# Designing a minibinder against SlyA

The target is the transcriptional regulator SlyA from Luteimicrobium, or possibly one domain of it. Its binding site combines several helical stretches with the loops beside them.

Target sequence: MTTTSASDACRRVDLGQSLGILLRRWHDAVDLALAGIPHGPRGFQVLGAVVHDAPPTQAALAESLGIDRTVMTYLLDDLVAEGLVERREAEHDRRARRVVATASGRAALRRFEDAVRVAEQSVLCGLDDDERELLQRLVRRSAHASASSPT

The starting binder is a 69-residue helical protein: ESILARMARAVSRVVQYLFVDDATAVGLWLYLDRRGEDPEDYSNDELREIIEENPDELEEIYEEYAAEQ

Co-folded model of the target and the binder:
Amino acid sequence: MTTTSASDACRRVDLGQSLGILLRRWHDAVDLALAGIPHGPRGFQVLGAVVHDAPPTQAALAESLGIDRTVMTYLLDDLVAEGLVERREAEHDRRARRVVATASGRAALRRFEDAVRVAEQSVLCGLDDDERELLQRLVRRSAHASASSPT
Amino acid sequence: ESILARMARAVSRVVQYLFVDDATAVGLWLYLDRRGEDPEDYSNDELREIIEENPDELEEIYEEYAAEQ
Repeated sequence: MTTTSASDACRRVDLGQSLGILLRRWHDAVDLALAGIPHGPRGFQVLGAVVHDAPPTQAALAESLGIDRTVMTYLLDDLVAEGLVERREAEHDRRARRVVATASGRAALRRFEDAVRVAEQSVLCGLDDDERELLQRLVRRSAHASASSPT
Repeated sequence: ESILARMARAVSRVVQYLFVDDATAVGLWLYLDRRGEDPEDYSNDELREIIEENPDELEEIYEEYAAEQ
């Protein structure tokens, strides 16, 4: 089949289409890497925020991640059931709850972070190490530009 | 109680695969639930079409839900 050449196809592929292709590949690879955590990438995001950001309350955690408060409650129930996090009273407010990671949760987070890193490298397999690191840095910077700017 | 737990898990999937915010995903789940349907019965492309075709209704549904909390 003598269709449009690869160079012609490249000139018509825009950023959005390329990001979409990479996003689907990322989802497939990361789903596999995160099969062992409730809610998959979402549960991984929450566990990471608990460990790395130490949110003062469950409500602050939900707000910081943009997660509906009811959804967060049940997501955390599943993480508690897996022994990854616990709820405790917030400092000086017995009616507020905060979420802390267990030793098992911290260890699991490290394993999931490693698995995700490997999965993400496979998505970007056409790039060498320096190119992959640069791309990840540029994408992260672009995605967070307005988050670092707002008042 | 258990319906909200099912919603939470379904919403997690929708947010992950469609990269929408929680308000949109909750609104979508409630929209389908009112019709006796489940997001698991739809492809991601079909769910995206529902979102794109009904943005005001999904927002209204979410606002009604949020006001009841």

Structures and outcomes here are computed, not measured: each effect comes from comparing predicted interfaces. Every mutation is in the binder, and each mutant is compared with the parent, the best design so far.

## The middle of the site and its flanks

Problem. Binder Glu1 has no steady target contact, Phe19 rests on target Leu23 and His27, and Asp22 forms a salt bridge with target Arg42. Do E1Q, F19Y and D22A together help or hinder predicted binding?

Solution. They are a large hindrance, leaving no reliable pose. Alanine cannot pair with arginine, which may explain the loss, though no mutation is tested alone.

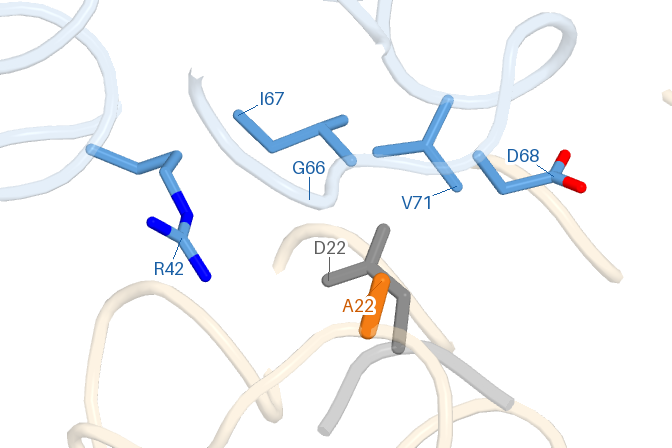
D22A near target Arg42, Ile67 and Asp68, with the old side chain gray, the new one orange and target residues blue. Each close-up shows one of several predicted models, with close polar atoms joined by dashes; the description keeps to bonds found in a majority of the models.

Problem. Binder Met7 grazes target Thr70 and Val71, Gln16 hydrogen-bonds to target His27 and Asp31, and Phe19 lies against target Leu23 and His27. Explain what M7Y, Q16H and F19M do to predicted binding.

Solution. They impair it severely. With no trustworthy pose, the contacts cannot say why.

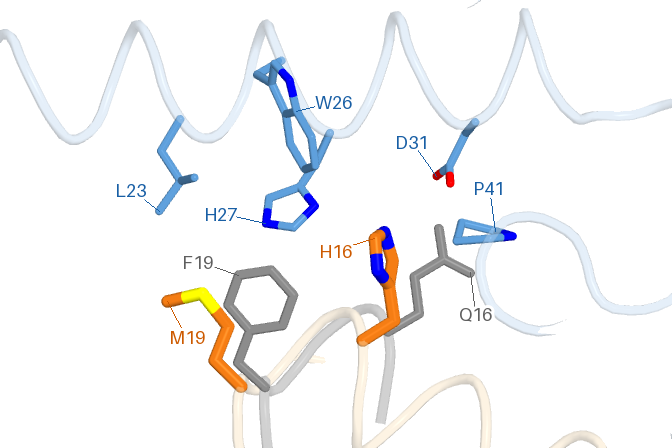
Q16H and F19M beside target Leu23, His27 and Asp31.

Problem. Binder Ala5 touches target Tyr74, Ser12 hydrogen-bonds to target His39, and Asp22 pairs with target Arg42. With A5Y, S12V and D22F, does predicted binding drop?

Solution. Yes, steeply, and the pose becomes uncertain. Lost charge pairing or crowding by larger side chains could be responsible.

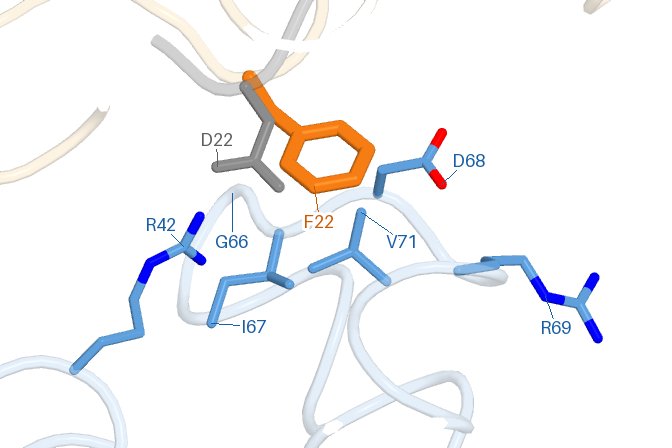
D22F, overlaid on the parent's pose, near target Arg42, Ile67 and Asp68.

Problem. Binder Val26 brushes target Val71, while Tyr65 hydrogen-bonds to target Asp68 and Thr70. How does the V26W, Y65N mutant stack up against the parent?

Solution. It is predicted to fall far behind, without a dependable pose. Asparagine may be too short to reach the tyrosine's partners, or tryptophan too bulky.

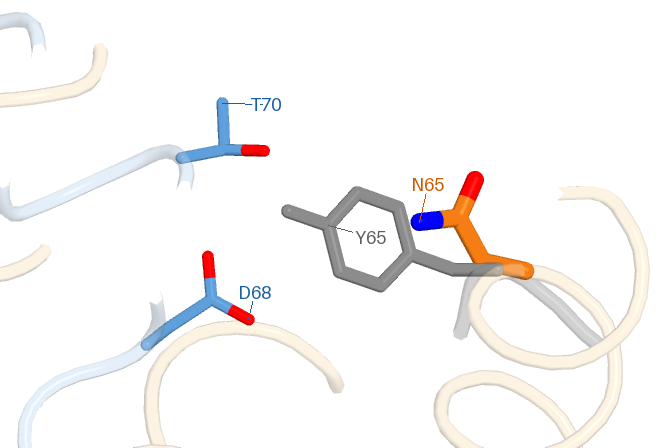
Y65N, overlaid on the parent's pose, near target Asp68 and Thr70.

Problem. Binder Ala8 sits against target Val71, and Tyr17 touches target His27 and hydrogen-bonds to its Asp31. What is the verdict on A8I with Y17K?

Solution. A predicted hindrance, with the binder's placement unresolved. Position 8 may have little room, or lysine may replace the aromatic ring poorly.

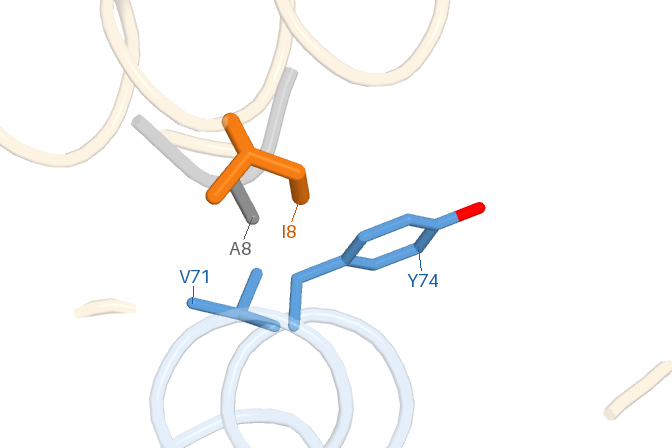
A8I beside target Val71 and Tyr74.

Problem. Binder Gln16 contacts target His27, Asp31 and Pro41, and Tyr65 bonds to target Asp68 and Thr70. What do Q16I and Y65M do to modelled binding?

Solution. They weaken it greatly, and no convincing pose emerges. Both replace hydrogen-bonding side chains with nonpolar ones, a possible cost in this polar site.

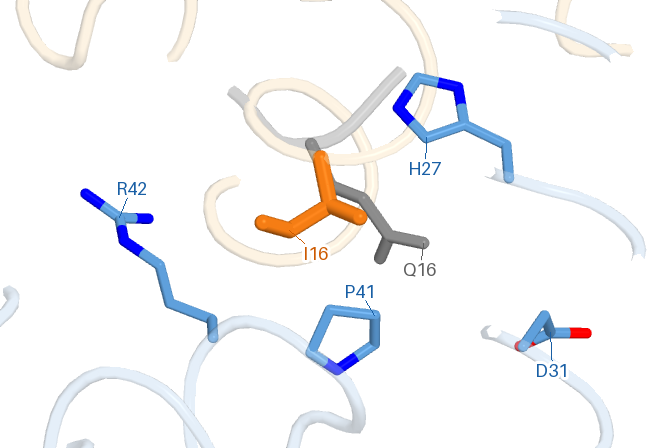
Q16I among target His27, Asp31, Pro41 and Arg42.

## Along helix 1 and behind it

Problem. Binder Ile3 makes no lasting target contact, and Leu4 leans on target Tyr74. Judge I3K with L4F: does predicted binding drop?

Solution. No, it climbs, and this mutant becomes the parent. Phe4 covers target Thr70 as well as Tyr74, and binder Ser2 now touches that tyrosine too. Lys3 stays clear, so the broader ring is the likelier, though unproven, contributor.

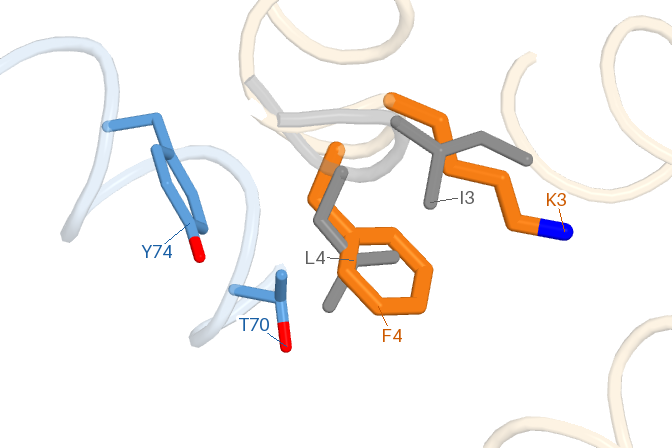
L4F and I3K near target Thr70 and Tyr74.

Problem. In this parent, binder Met7 rests on target Thr70, and Phe19 on target Leu23 and His27. How does M7I with F19D compare?

Solution. Far behind in the prediction, with no credible pose. A branched side chain at 7 or a charge near target Leu23 might fit poorly.

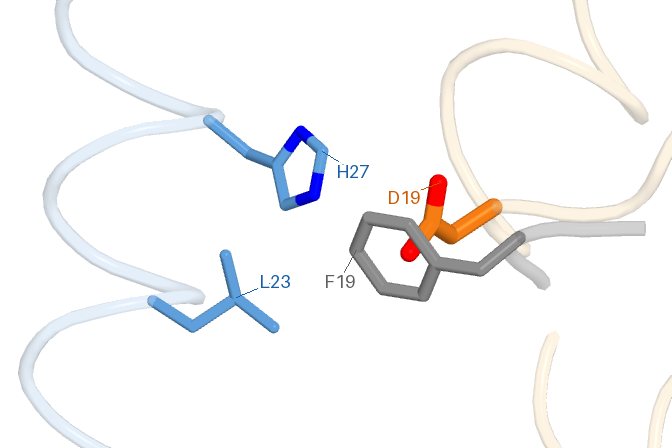
F19D beside target Leu23 and His27.

Problem. Binder Phe4 covers target Thr70 and Tyr74, and Ala8 meets target Val71. Are F4M and A8Y a help or a hindrance?

Solution. A large predicted hindrance, leaving the pose in doubt. As with A8I, a bigger residue may push the helix away, although losing the ring at 4 could also matter.

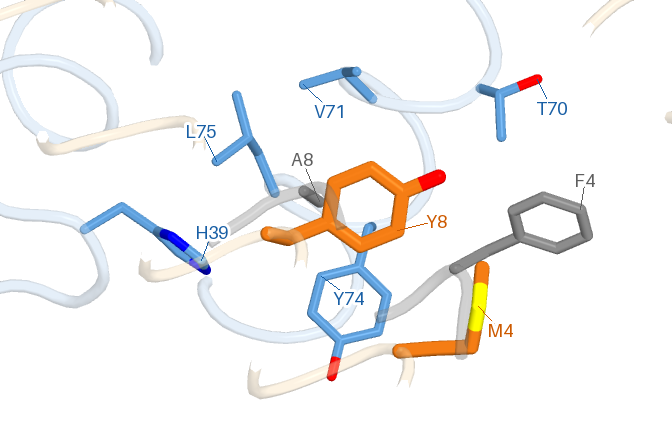
A8Y and F4M near target Thr70, Val71 and Tyr74.

Problem. Neither binder Ala10 nor Tyr31 steadily touches the target. Explain the effect of A10Q and Y31E.

Solution. Predicted binding is essentially unchanged, so the parent stays. Binder Ser2 slips off target Tyr74, but both new residues remain outside the interface, which probably explains the tolerance.

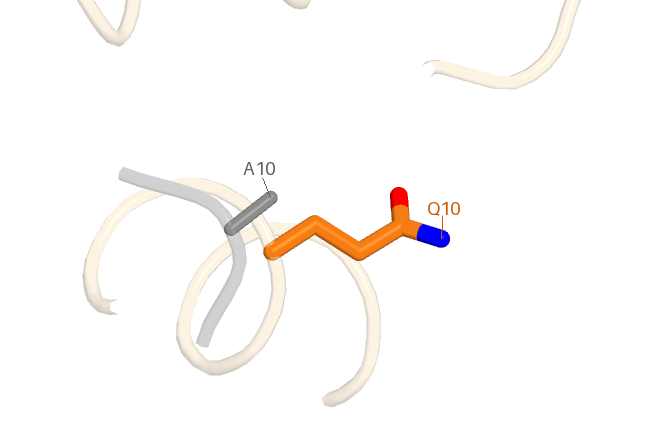
A10Q, with no target residue near enough to draw.

Problem. Binder Ser12 hydrogen-bonds to target His39 and touches its Arg42, Gln16 contacts target His27 and Pro41, and Glu40 is off the interface. With S12A, Q16W and E40A, does modelled binding drop?

Solution. No, it rises, and all three mutations carry forward. Ala12 keeps only the Arg42 contact, and Ala40 makes none. Trp16 spreads over target Trp26, His27, Val30 and Pro41. It retains its backbone hydrogen bond to His27 and adds one to that residue's backbone. The large indole ring, with its NH donor, plausibly suits this mostly nonpolar patch.

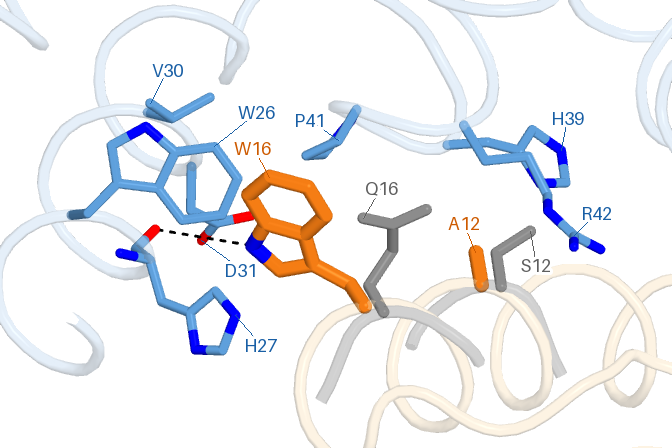
Q16W and S12A among target Trp26, His27, Val30, His39, Pro41 and Arg42.

Problem. Binder Phe4 lies on target Thr70 and Tyr74, Arg9 touches target His39 and salt-bridges to its Asp78, and Tyr62 hydrogen-bonds to target Asp68. Where does the F4Y, R9S, Y62R mutant stand against the parent?

Solution. Behind it in predicted binding. Tyr4 keeps the same partners, but Ser9 only skims His39 and Arg62 finds no steady partner. The lost bonds to the target's aspartates are the likely cost.

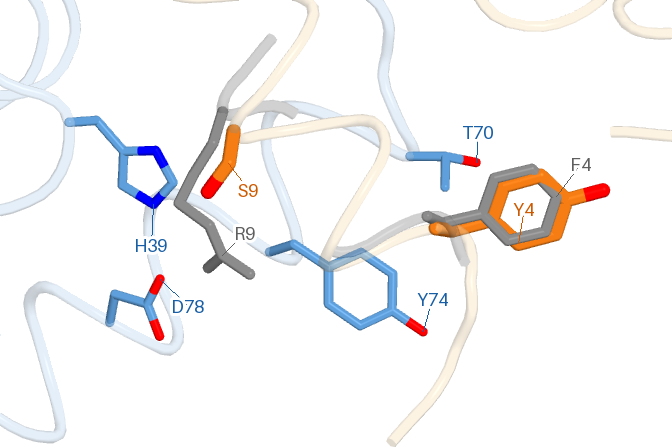
F4Y and R9S near target His39, Thr70, Tyr74 and Asp78.

## Around target His27 and Arg42

Problem. Binder Phe19 now touches only target Leu23, while Pro39 has no steady target contact. Do F19N and P39M help or hinder?

Solution. They are a large predicted help, giving a new parent. Neither new residue steadily contacts the target, though binder Tyr62 now packs against target Asp68. The contacts do not explain a gain this large; a change in how the binder's loops settle is one possibility.

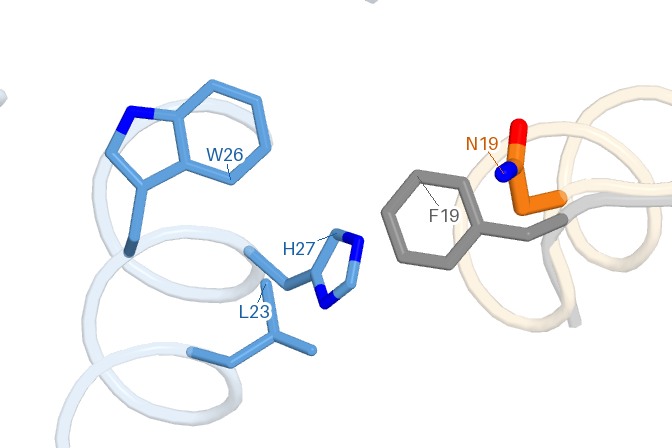
F19N near target Leu23, Trp26 and His27.

Problem. Binder Trp16 spans target Trp26, His27, Val30 and Pro41, whereas Asp45 is away from the interface. What do W16Q and D45A do to predicted binding?

Solution. They impair it badly. Gln16 still touches His27 and Pro41 but loses Trp26, Val30 and the hydrogen bonds. Binder Tyr17 switches from target Asp28 to Asp31, and Tyr62 stops packing against target Asp68. Since Ala45 makes no contact, losing the indole is the probable cause.

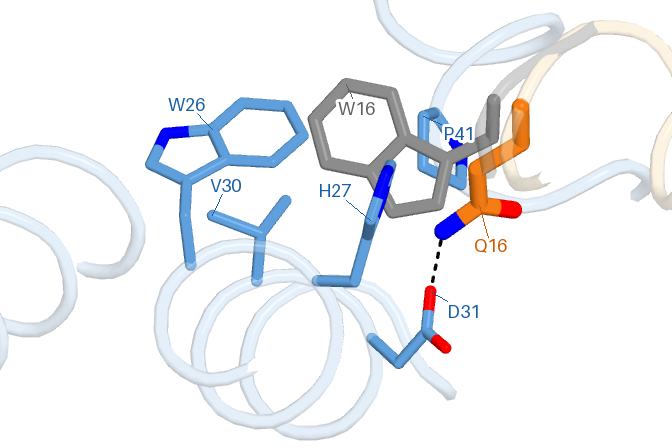
W16Q among target Trp26, His27, Val30 and Pro41.

Problem. Binder Phe4 covers target Thr70 and Tyr74, while Asp22 pairs with target Arg42, touches Ile67 and bonds to the Asp68 backbone. Judge F4I with D22N: does predicted binding drop?

Solution. Yes, sharply. Ile4 keeps its partners, but binder Ser2 leaves target Tyr74, Ala8 shifts from Val71 to Tyr74, and Trp16 and Tyr17 gain bonds to target Asp31. Asn22 trades the salt bridge for a hydrogen bond and touches Gly66 instead of Asp68. Its shape resembles aspartate's, suggesting that charge matters, though the shifted helix may contribute.

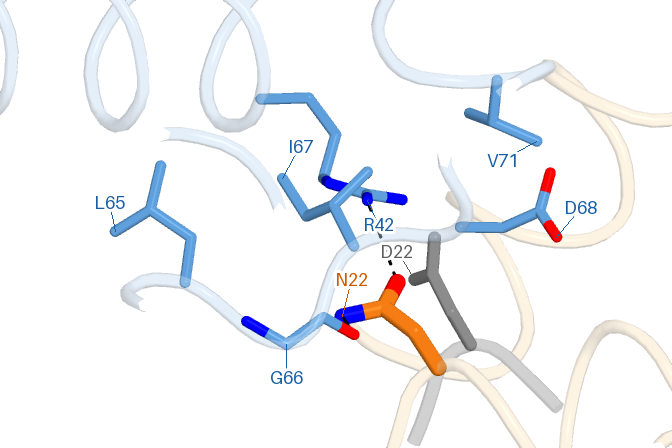
D22N near target Arg42, Gly66, Ile67 and Asp68.

Problem. Binder Arg9 salt-bridges to target Asp78, and Asp22 to target Arg42. How does R9K with D22T stack up against the parent?

Solution. Far behind in the prediction, with no reliable pose. Lysine keeps its charge and threonine does not, which again casts suspicion on position 22.

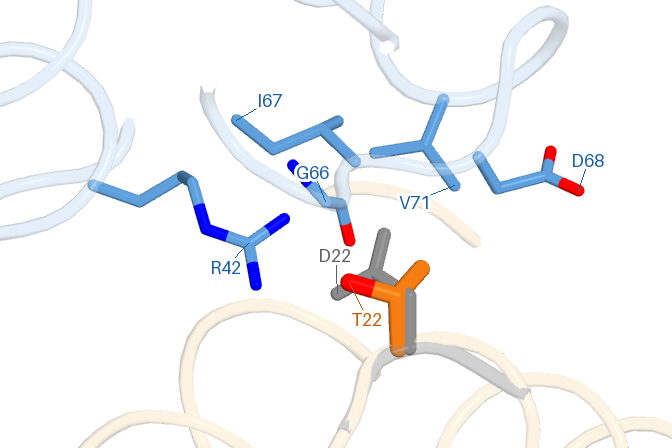
D22T, overlaid on the parent's pose, near target Arg42, Ile67 and Asp68.

## The whole interface

The best design carries I3K, L4F, S12A, Q16W, F19N, P39M and E40A. Its interface is modelled with confidence, and its predicted binding is far better than the starting design's.

Final sequence: ESKFARMARAVARVVWYLNVDDATAVGLWLYLDRRGEDMADYSNDELREIIEENPDELEEIYEEYAAEQ

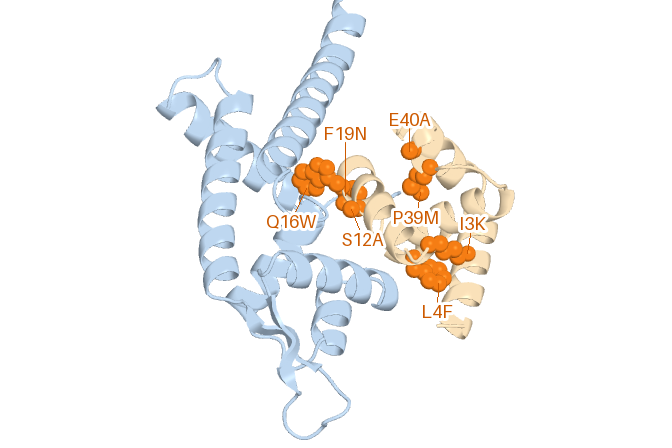
The final complex, with the target pale blue, the binder pale orange and the changed side chains as orange spheres.

Because the mutations come in groups, advice on any one position is an inference. Along the binder's first helix, the predictions favor phenylalanine at 4 against target Thr70 and Tyr74, small residues at 5, 8 and 12, and arginine at 9 opposite target Asp78. They favor tryptophan at 16 over target Trp26, His27, Val30 and Pro41, with Tyr17 alongside.

Beyond that helix, they favor aspartate at 22 to pair with target Arg42, and tyrosines at 62 and 65 to hydrogen-bond with target Asp68. Position 19 need not touch the target, and asparagine suits it in the company of Met39. The changes to avoid are adding bulk at 8, shrinking Trp16, giving up the hydrogen bonds to target Asp68 and removing the charge of Asp22, since every mutant without that aspartate is predicted to bind far worse.